Our target is the signal recognition particle 19 kDa protein from an archaeon of the TACK group, part of the machinery that directs new proteins to membranes. The site we will look at is mostly loops, with some strand and helix alongside.

Here is the target: MRKQDKVIIWPIYFDQSKTRKDGRRVSKSLSVQHPKIEEVTMAVQKLGLKHEVTPEVGYPKTPWLKTGMILVEKEGSKEQVIRKIAGKLSKVRSETPKEKPKKSKK

And here is our starting design, a 94-residue helical minibinder: GLSLKEIKELFENLSREELEELLRYFYENREEFERAYGKLYGGPNDPDAIEHFRWSVRYADELEREVKAGASKKERYRATFDLRNAYIRLALAQ

Predicted structure:
Amino acid sequence: MRKQDKVIIWPIYFDQSKTRKDGRRVSKSLSVQHPKIEEVTMAVQKLGLKHEVTPEVGYPKTPWLKTGMILVEKEGSKEQVIRKIAGKLSKVRSETPKEKPKKSKK
Amino acid sequence: GLSLKEIKELFENLSREELEELLRYFYENREEFERAYGKLYGGPNDPDAIEHFRWSVRYADELEREVKAGASKKERYRATFDLRNAYIRLALAQ
Repeated sequence: MRKQDKVIIWPIYFDQSKTRKDGRRVSKSLSVQHPKIEEVTMAVQKLGLKHEVTPEVGYPKTPWLKTGMILVEKEGSKEQVIRKIAGKLSKVRSETPKEKPKKSKK
Repeated sequence: GLSLKEIKELFENLSREELEELLRYFYENREEFERAYGKLYGGPNDPDAIEHFRWSVRYADELEREVKAGASKKERYRATFDLRNAYIRLALAQ
């Protein structure tokens, strides 16, 4: 049985607090503040995509920060997968327990 | 190859000699690691694949210098952790 193509998805791709140079891959309007791997995983699950979570790894600029990553079935282009996940992520955020709000500008 | 559990356990209790062996293997097998990043990131030309492998090489270079300088485990923690993550990527690509 052949393994389907999968691509790495990092939570930072969807982080409203980061610049694109920092690693954000979608517009700030499609982003959320400080996305967690659990929220990204839930968004992937809602899309029905095959996936595998690696919880104790970090984004290469800050590898010691154990944000986790997720390997996601490449349905179409990687950019299409990223946009689909972003579309689900704001709803997932609203359905999970939230940290206390911080004062921020948005 | 090592499993993800074995990699994690190895890097939690890593001796200096083991660290040097893992660093040497990384350098001697750069192409294998580079291919693993390409596979996981959706192709060898994915900008994250290219940039992230370059970061891993930079951290390996830093680690080599830190070991030569007698740096403590705390001082070399960040670079060592990147090497650990590189091995995790290699294992996941298989």

Every structure and binding outcome that follows is computed, and none is measured.

## Step 1: L4V+F81M

We begin with L4V in the binder's first helix and F81M in its fourth. The starting design has no reliable placement on the target, so we cannot say what the old residues touch.

Together, the substitutions enhance predicted affinity. V4 only grazes target T54, while M81 rests against target P63 and W64. Flexible methionine may suit that loop, but we cannot credit either change alone. This variant becomes the current lead.

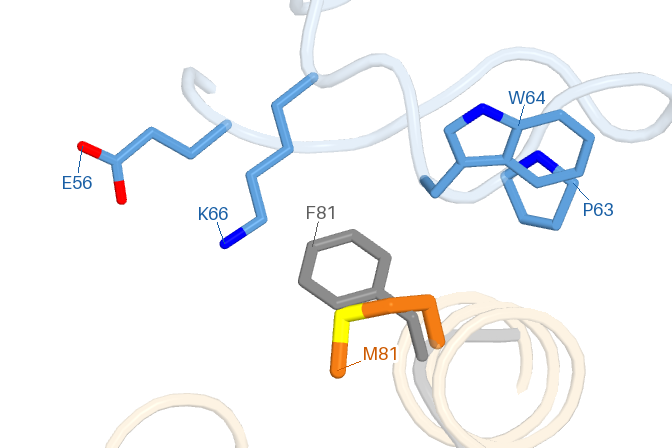
F81M near target E56, P63, W64 and K66, with the old side chain gray, the new one orange and target residues blue. Throughout, dashed lines are the polar contacts of just the one model drawn; the description keeps to bonds found in a majority of the models.

## Step 2: R89L

Binder R89, in helix 4, hydrogen-bonds to the backbone of target G58 and leans on P60. With leucine here, predicted affinity increases, and we keep the substitution.

L89 lightly brushes target I8 and M69. Binder N85 shifts its hydrogen bond from the target backbone at P63 to G58, and binder D48 loses a salt bridge to target K78. Leucine may suit these hydrophobic neighbors better than a charged side chain does.

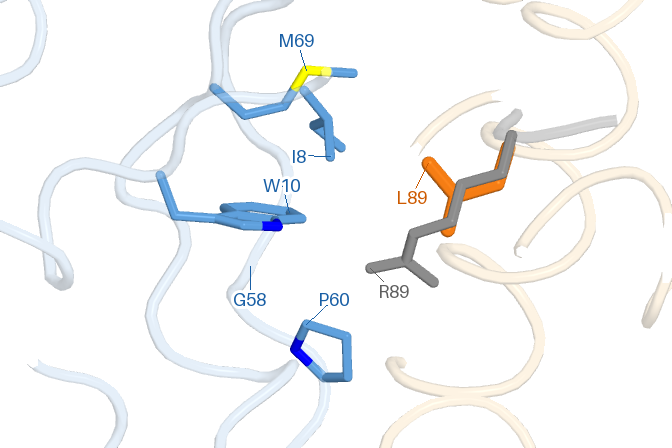
R89L among target I8, W10, G58, P60 and M69.

## Step 3: N85W

Now binder N85, with its bond to the target's G58 backbone, becomes tryptophan. In the prediction, this looks like a long step backward.

W85 lies against target T54, V57 and M69, but the hydrogen bond is gone. Binder K8 and Y59 also lose their bonds to the target backbone, and binder Y77 leaves target W64. The bulky ring probably displaces the binder. We keep N85.

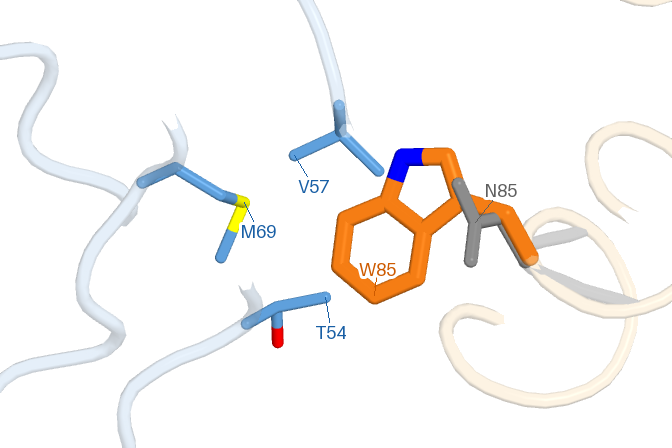
N85W near target T54, V57 and M69, with the old binder laid onto the new pose.

## Step 4: D82A

Still in helix 4, binder D82 sits against target P63, and we trim it to alanine. The computed effect on binding is strongly favorable.

A82 keeps that contact, and binder Y59 now settles against target K61 and W64. A likely explanation is that burying a carboxylate beside proline costs it water without supplying a partner, a penalty alanine avoids. D82A joins the current lead.

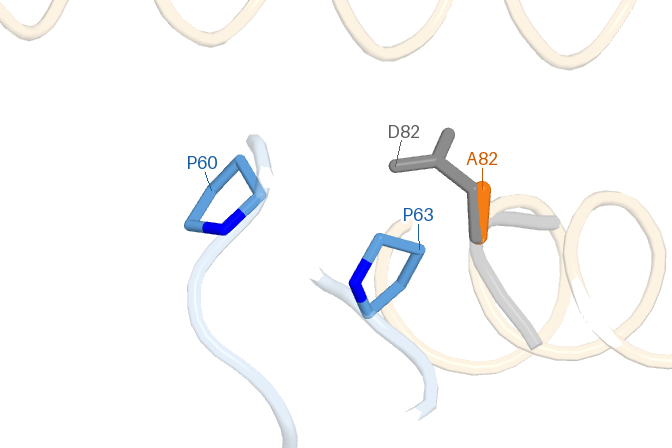
D82A beside target P60 and P63.

## Step 5: K39E+Y77F

Binder K39, in helix 2, just reaches target Q4 and K6. Binder Y77, in helix 4, contacts target W64 and hydrogen-bonds to K66. With both substituted, predicted binding holds steady.

E39 skims target K3 and K6, and F77 retains the W64 contact without the hydrogen bond. The hydroxyl seems dispensable, though the two effects could cancel. We keep neither change.

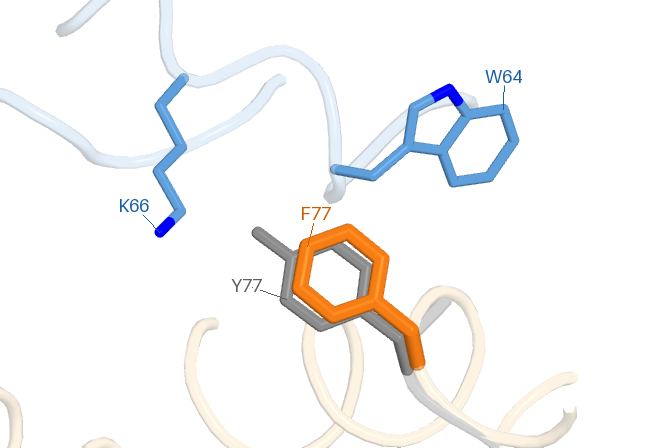
Y77F beside target W64 and K66.

## Step 6: K39I

What about a hydrophobic residue in place of binder K39, next to target Q4 and K6? The K39I substitution is neutral for predicted affinity.

Isoleucine makes the same faint contacts, which suggests that the lysine's charge contributes little. The current lead stands.

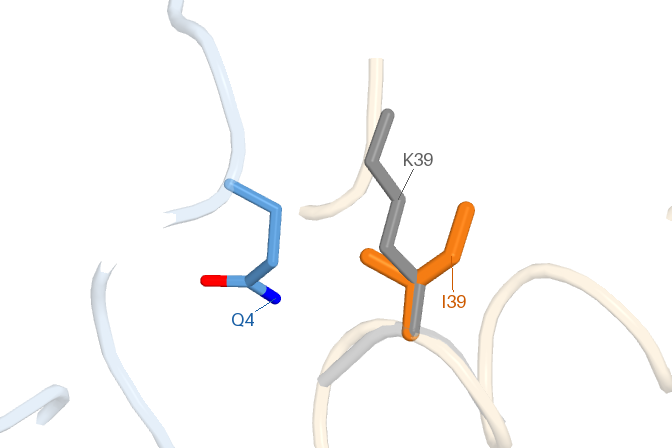
K39I near target Q4.

## Step 7: Y77A+R78L

Binder Y77 and R78 both lie against target W64, with Y77 also bonded to target K66. When they become alanine and leucine, modelled affinity matches the current lead.

A77 makes no lasting contact, while L78 stays on W64. Binder Y59 and L92 part from target W64 and T54, respectively, but binder D46 gains a salt bridge to target R25, which binder P47 also meets. These gains may offset the losses. We leave the pair behind.

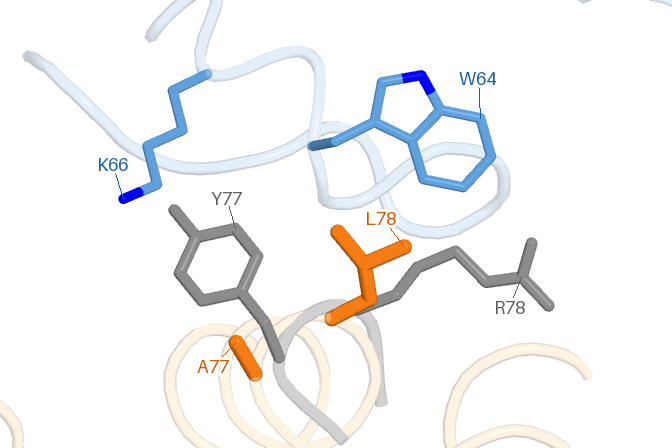
Y77A+R78L beside target W64 and K66.

## Step 8: D48M

In helix 3, binder D48 hydrogen-bonds to target Y13 and forms a salt bridge with R25. Honestly, the prediction for methionine here looks like a wash.

M48 nestles against target R25 and K78, while binder E51 loses its salt bridge to target K61. Packing might replace the polar contacts, or they may simply be worth little. D48 stays.

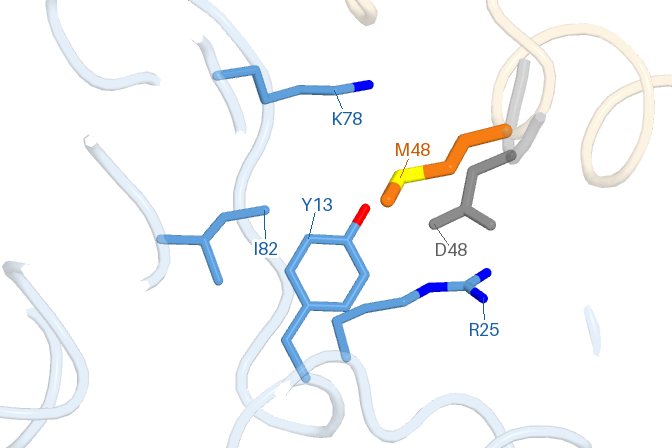
D48M among target Y13, R25, K78 and I82.

## Step 9: K39E

We return to binder K39, on the fringe of target Q4 and K6, and reverse its charge with no other change. The computed effect on binding is essentially null.

E39 only brushes target K6, apparently too loosely for opposite charges to help. We retain lysine.

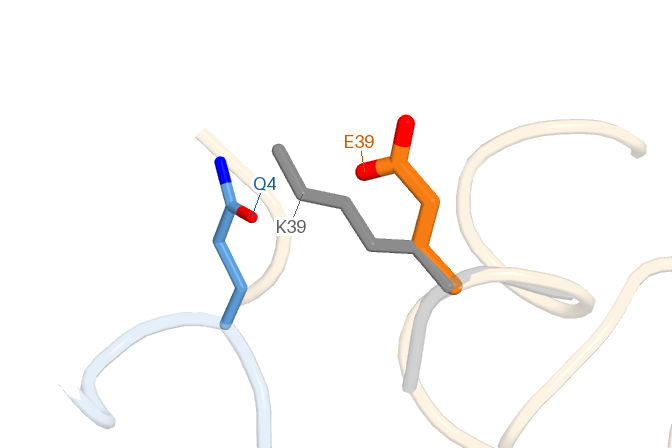
K39E near target Q4.

## Step 10: E51D

Binder E51, in helix 3, forms a salt bridge with target K61. Shorten it to aspartate, and predicted binding stays level.

D51 makes the same bridge, presumably because the flexible lysine accommodates its shorter reach. The current lead is unchanged.

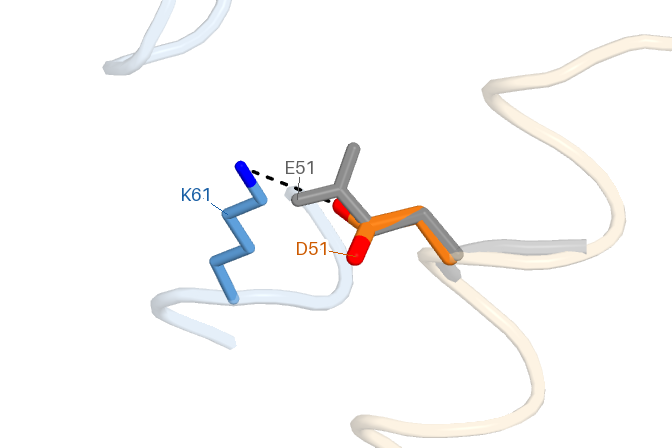
E51D beside target K61.

## Step 11: W55H

One turn along, binder W55 rests on target K61. Substituting histidine leaves expected affinity about the same.

H55 meets target P60 and K61. Meanwhile, binder Y59 loses its packing against target K61 and W64, and binder Y77 its bond to target K66. A smaller ring seems adequate, though the contacts don't explain why those losses cost so little. W55 remains.

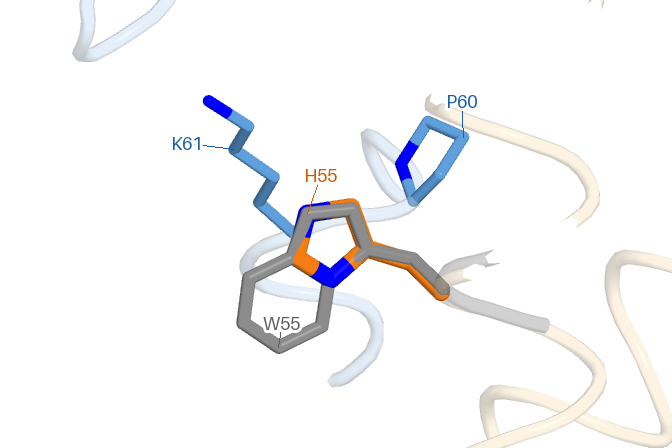
W55H beside target P60 and K61.

## Step 12: K39D

Next, aspartate replaces binder K39, with its glancing contacts to target Q4 and K6. Predicted affinity is on a par with the current lead, which we keep.

D39 scarcely reaches target K3 and K6. Positive, negative and hydrophobic side chains all fare alike here, as we might expect at the rim of an interface.

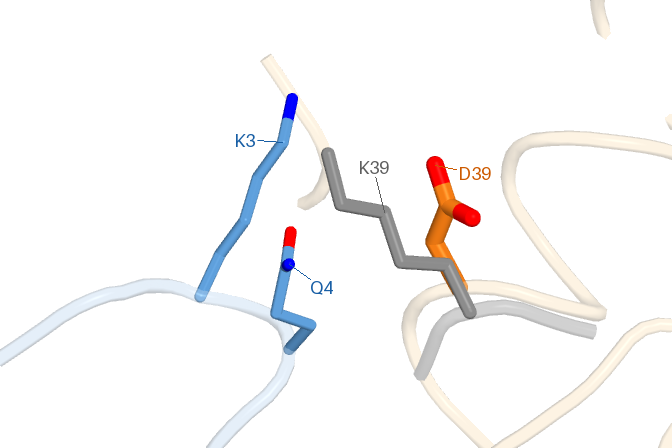
K39D near target K3 and Q4.

## Step 13: M81F+N85Q

In the current lead, M81 touches target P63, W64 and K66. Binder N85 sits against target V57 and G58 and bonds to the backbone at both G58 and P63. With phenylalanine and glutamine in their places, the prediction looks like a draw.

F81 keeps methionine's partners and adds target V57, while Q85 holds V57 and the G58 bond. Binder D46 and R84 gain salt bridges to target R25 and E56, but binder K8 and E51 lose their polar contacts. The trades may balance, and methionine does not appear essential. We adopt neither substitution.

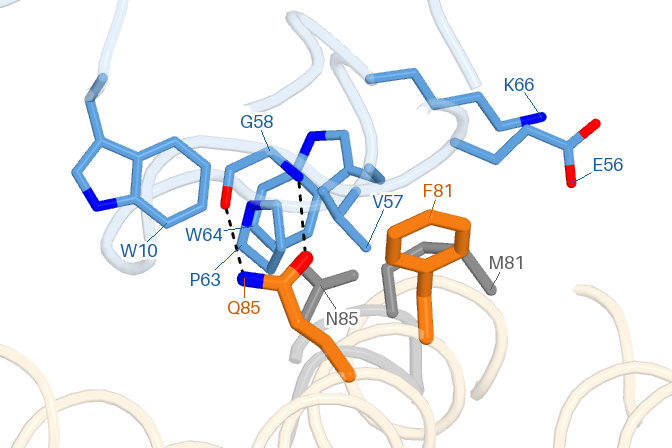
M81F+N85Q among target W10, E56, V57, G58, P63, W64 and K66.

## Step 14: Y59L+N85F

Binder Y59, in helix 3, bonds to the target's K61 backbone and lies across K61, P63 and W64. It becomes leucine, while binder N85, bonded to target G58 and P63, becomes phenylalanine. The modelled effect on binding is unfavorable.

L59 retains only P63. F85 contacts target W10, V57, P60 and M69, but neither new residue bonds to the backbone. Losing those bonds is a plausible cause, echoing N85W, although we cannot divide the blame. We set the pair aside.

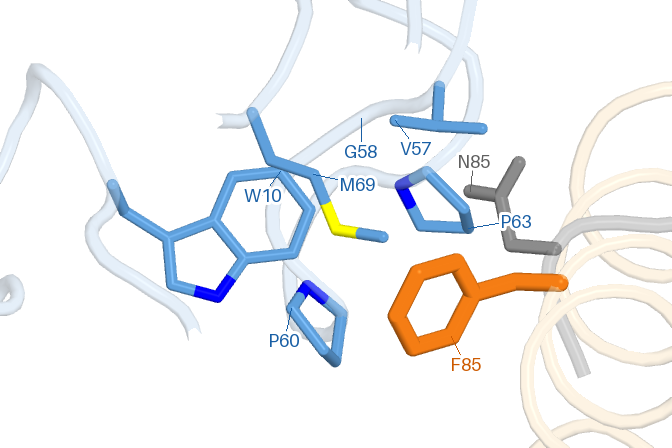
N85F among target W10, V57, G58, P60, P63 and M69.

## Step 15: N85D

Here binder N85, the partner of the target's G58 and P63 backbone, exchanges its amide for a carboxylate. Predicted binding holds about even.

D85 keeps the G58 bond and the contact with target V57, but loses the P63 bond. Binder W55 gains target P60, while binder E51, M81 and L92 shed contacts. Both tolerated replacements at 85 preserve the G58 bond, suggesting that it is the one that matters. We stay with asparagine.

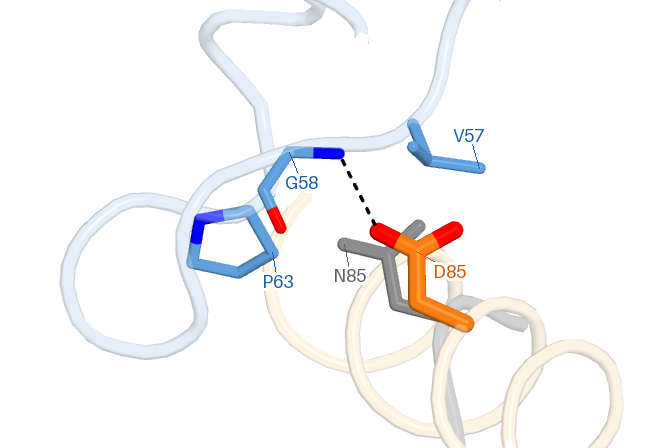
N85D beside target V57, G58 and P63.

## Step 16: D48G

Glycine removes the side chain of binder D48, which links to target Y13 and R25. The substitution is predicted to be neutral for affinity.

G48 has no persistent target contact. Taken with D48M, this suggests those polar links add little, perhaps because water competes for them. We do not carry it forward.

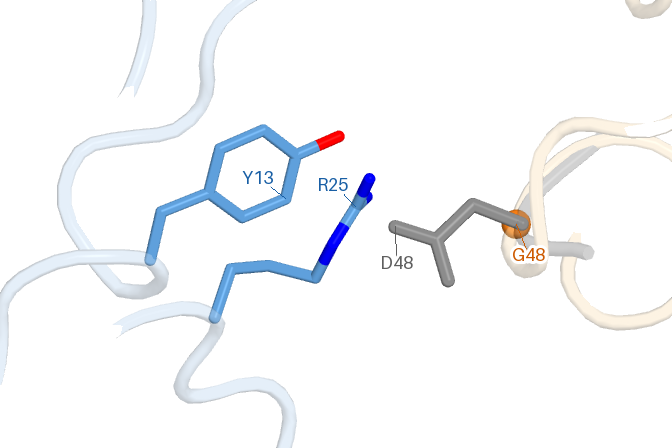
D48G beside target Y13 and R25.

## What this target wants

The best-ranked design is the one from step 4, L4V+F81M+D82A+R89L, predicted to bind far better than the start: GLSVKEIKELFENLSREELEELLRYFYENREEFERAYGKLYGGPNDPDAIEHFRWSVRYADELEREVKAGASKKERYRATMALRNAYILLALAQ

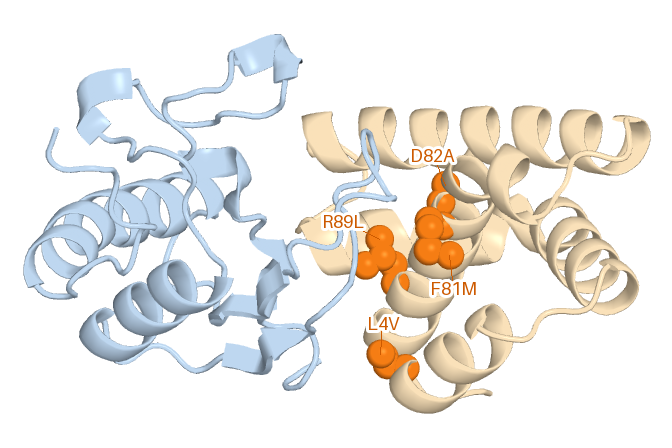
The whole final complex, with the target pale blue, the binder pale orange and side chains that differ from the start as orange spheres.

The confidently modelled interface centers on the target loop from P55 to K66. Binder Y59, Y77, R78, M81 and A82 gather around target P63 and W64, while binder H52 and W55 cover target Y59, P60 and K61. To one side, binder L40 pairs backbone to backbone with target I8, and binder Y41 bonds to target W10, though we have not varied either.

So what do the predictions favor on the binder? Most clearly, they favor a small, uncharged residue at 82, along with leucine over arginine at 89. At 85 they favor a polar side chain that can bond to the target's G58 backbone. Position 81 appears to accept either methionine or phenylalanine, 51 and 55 tolerate smaller relatives, and 39 and 48 are permissive. The things to avoid are aspartate at 82 against the target's proline, and a bulky aromatic at 85 that trades a backbone hydrogen bond for packing.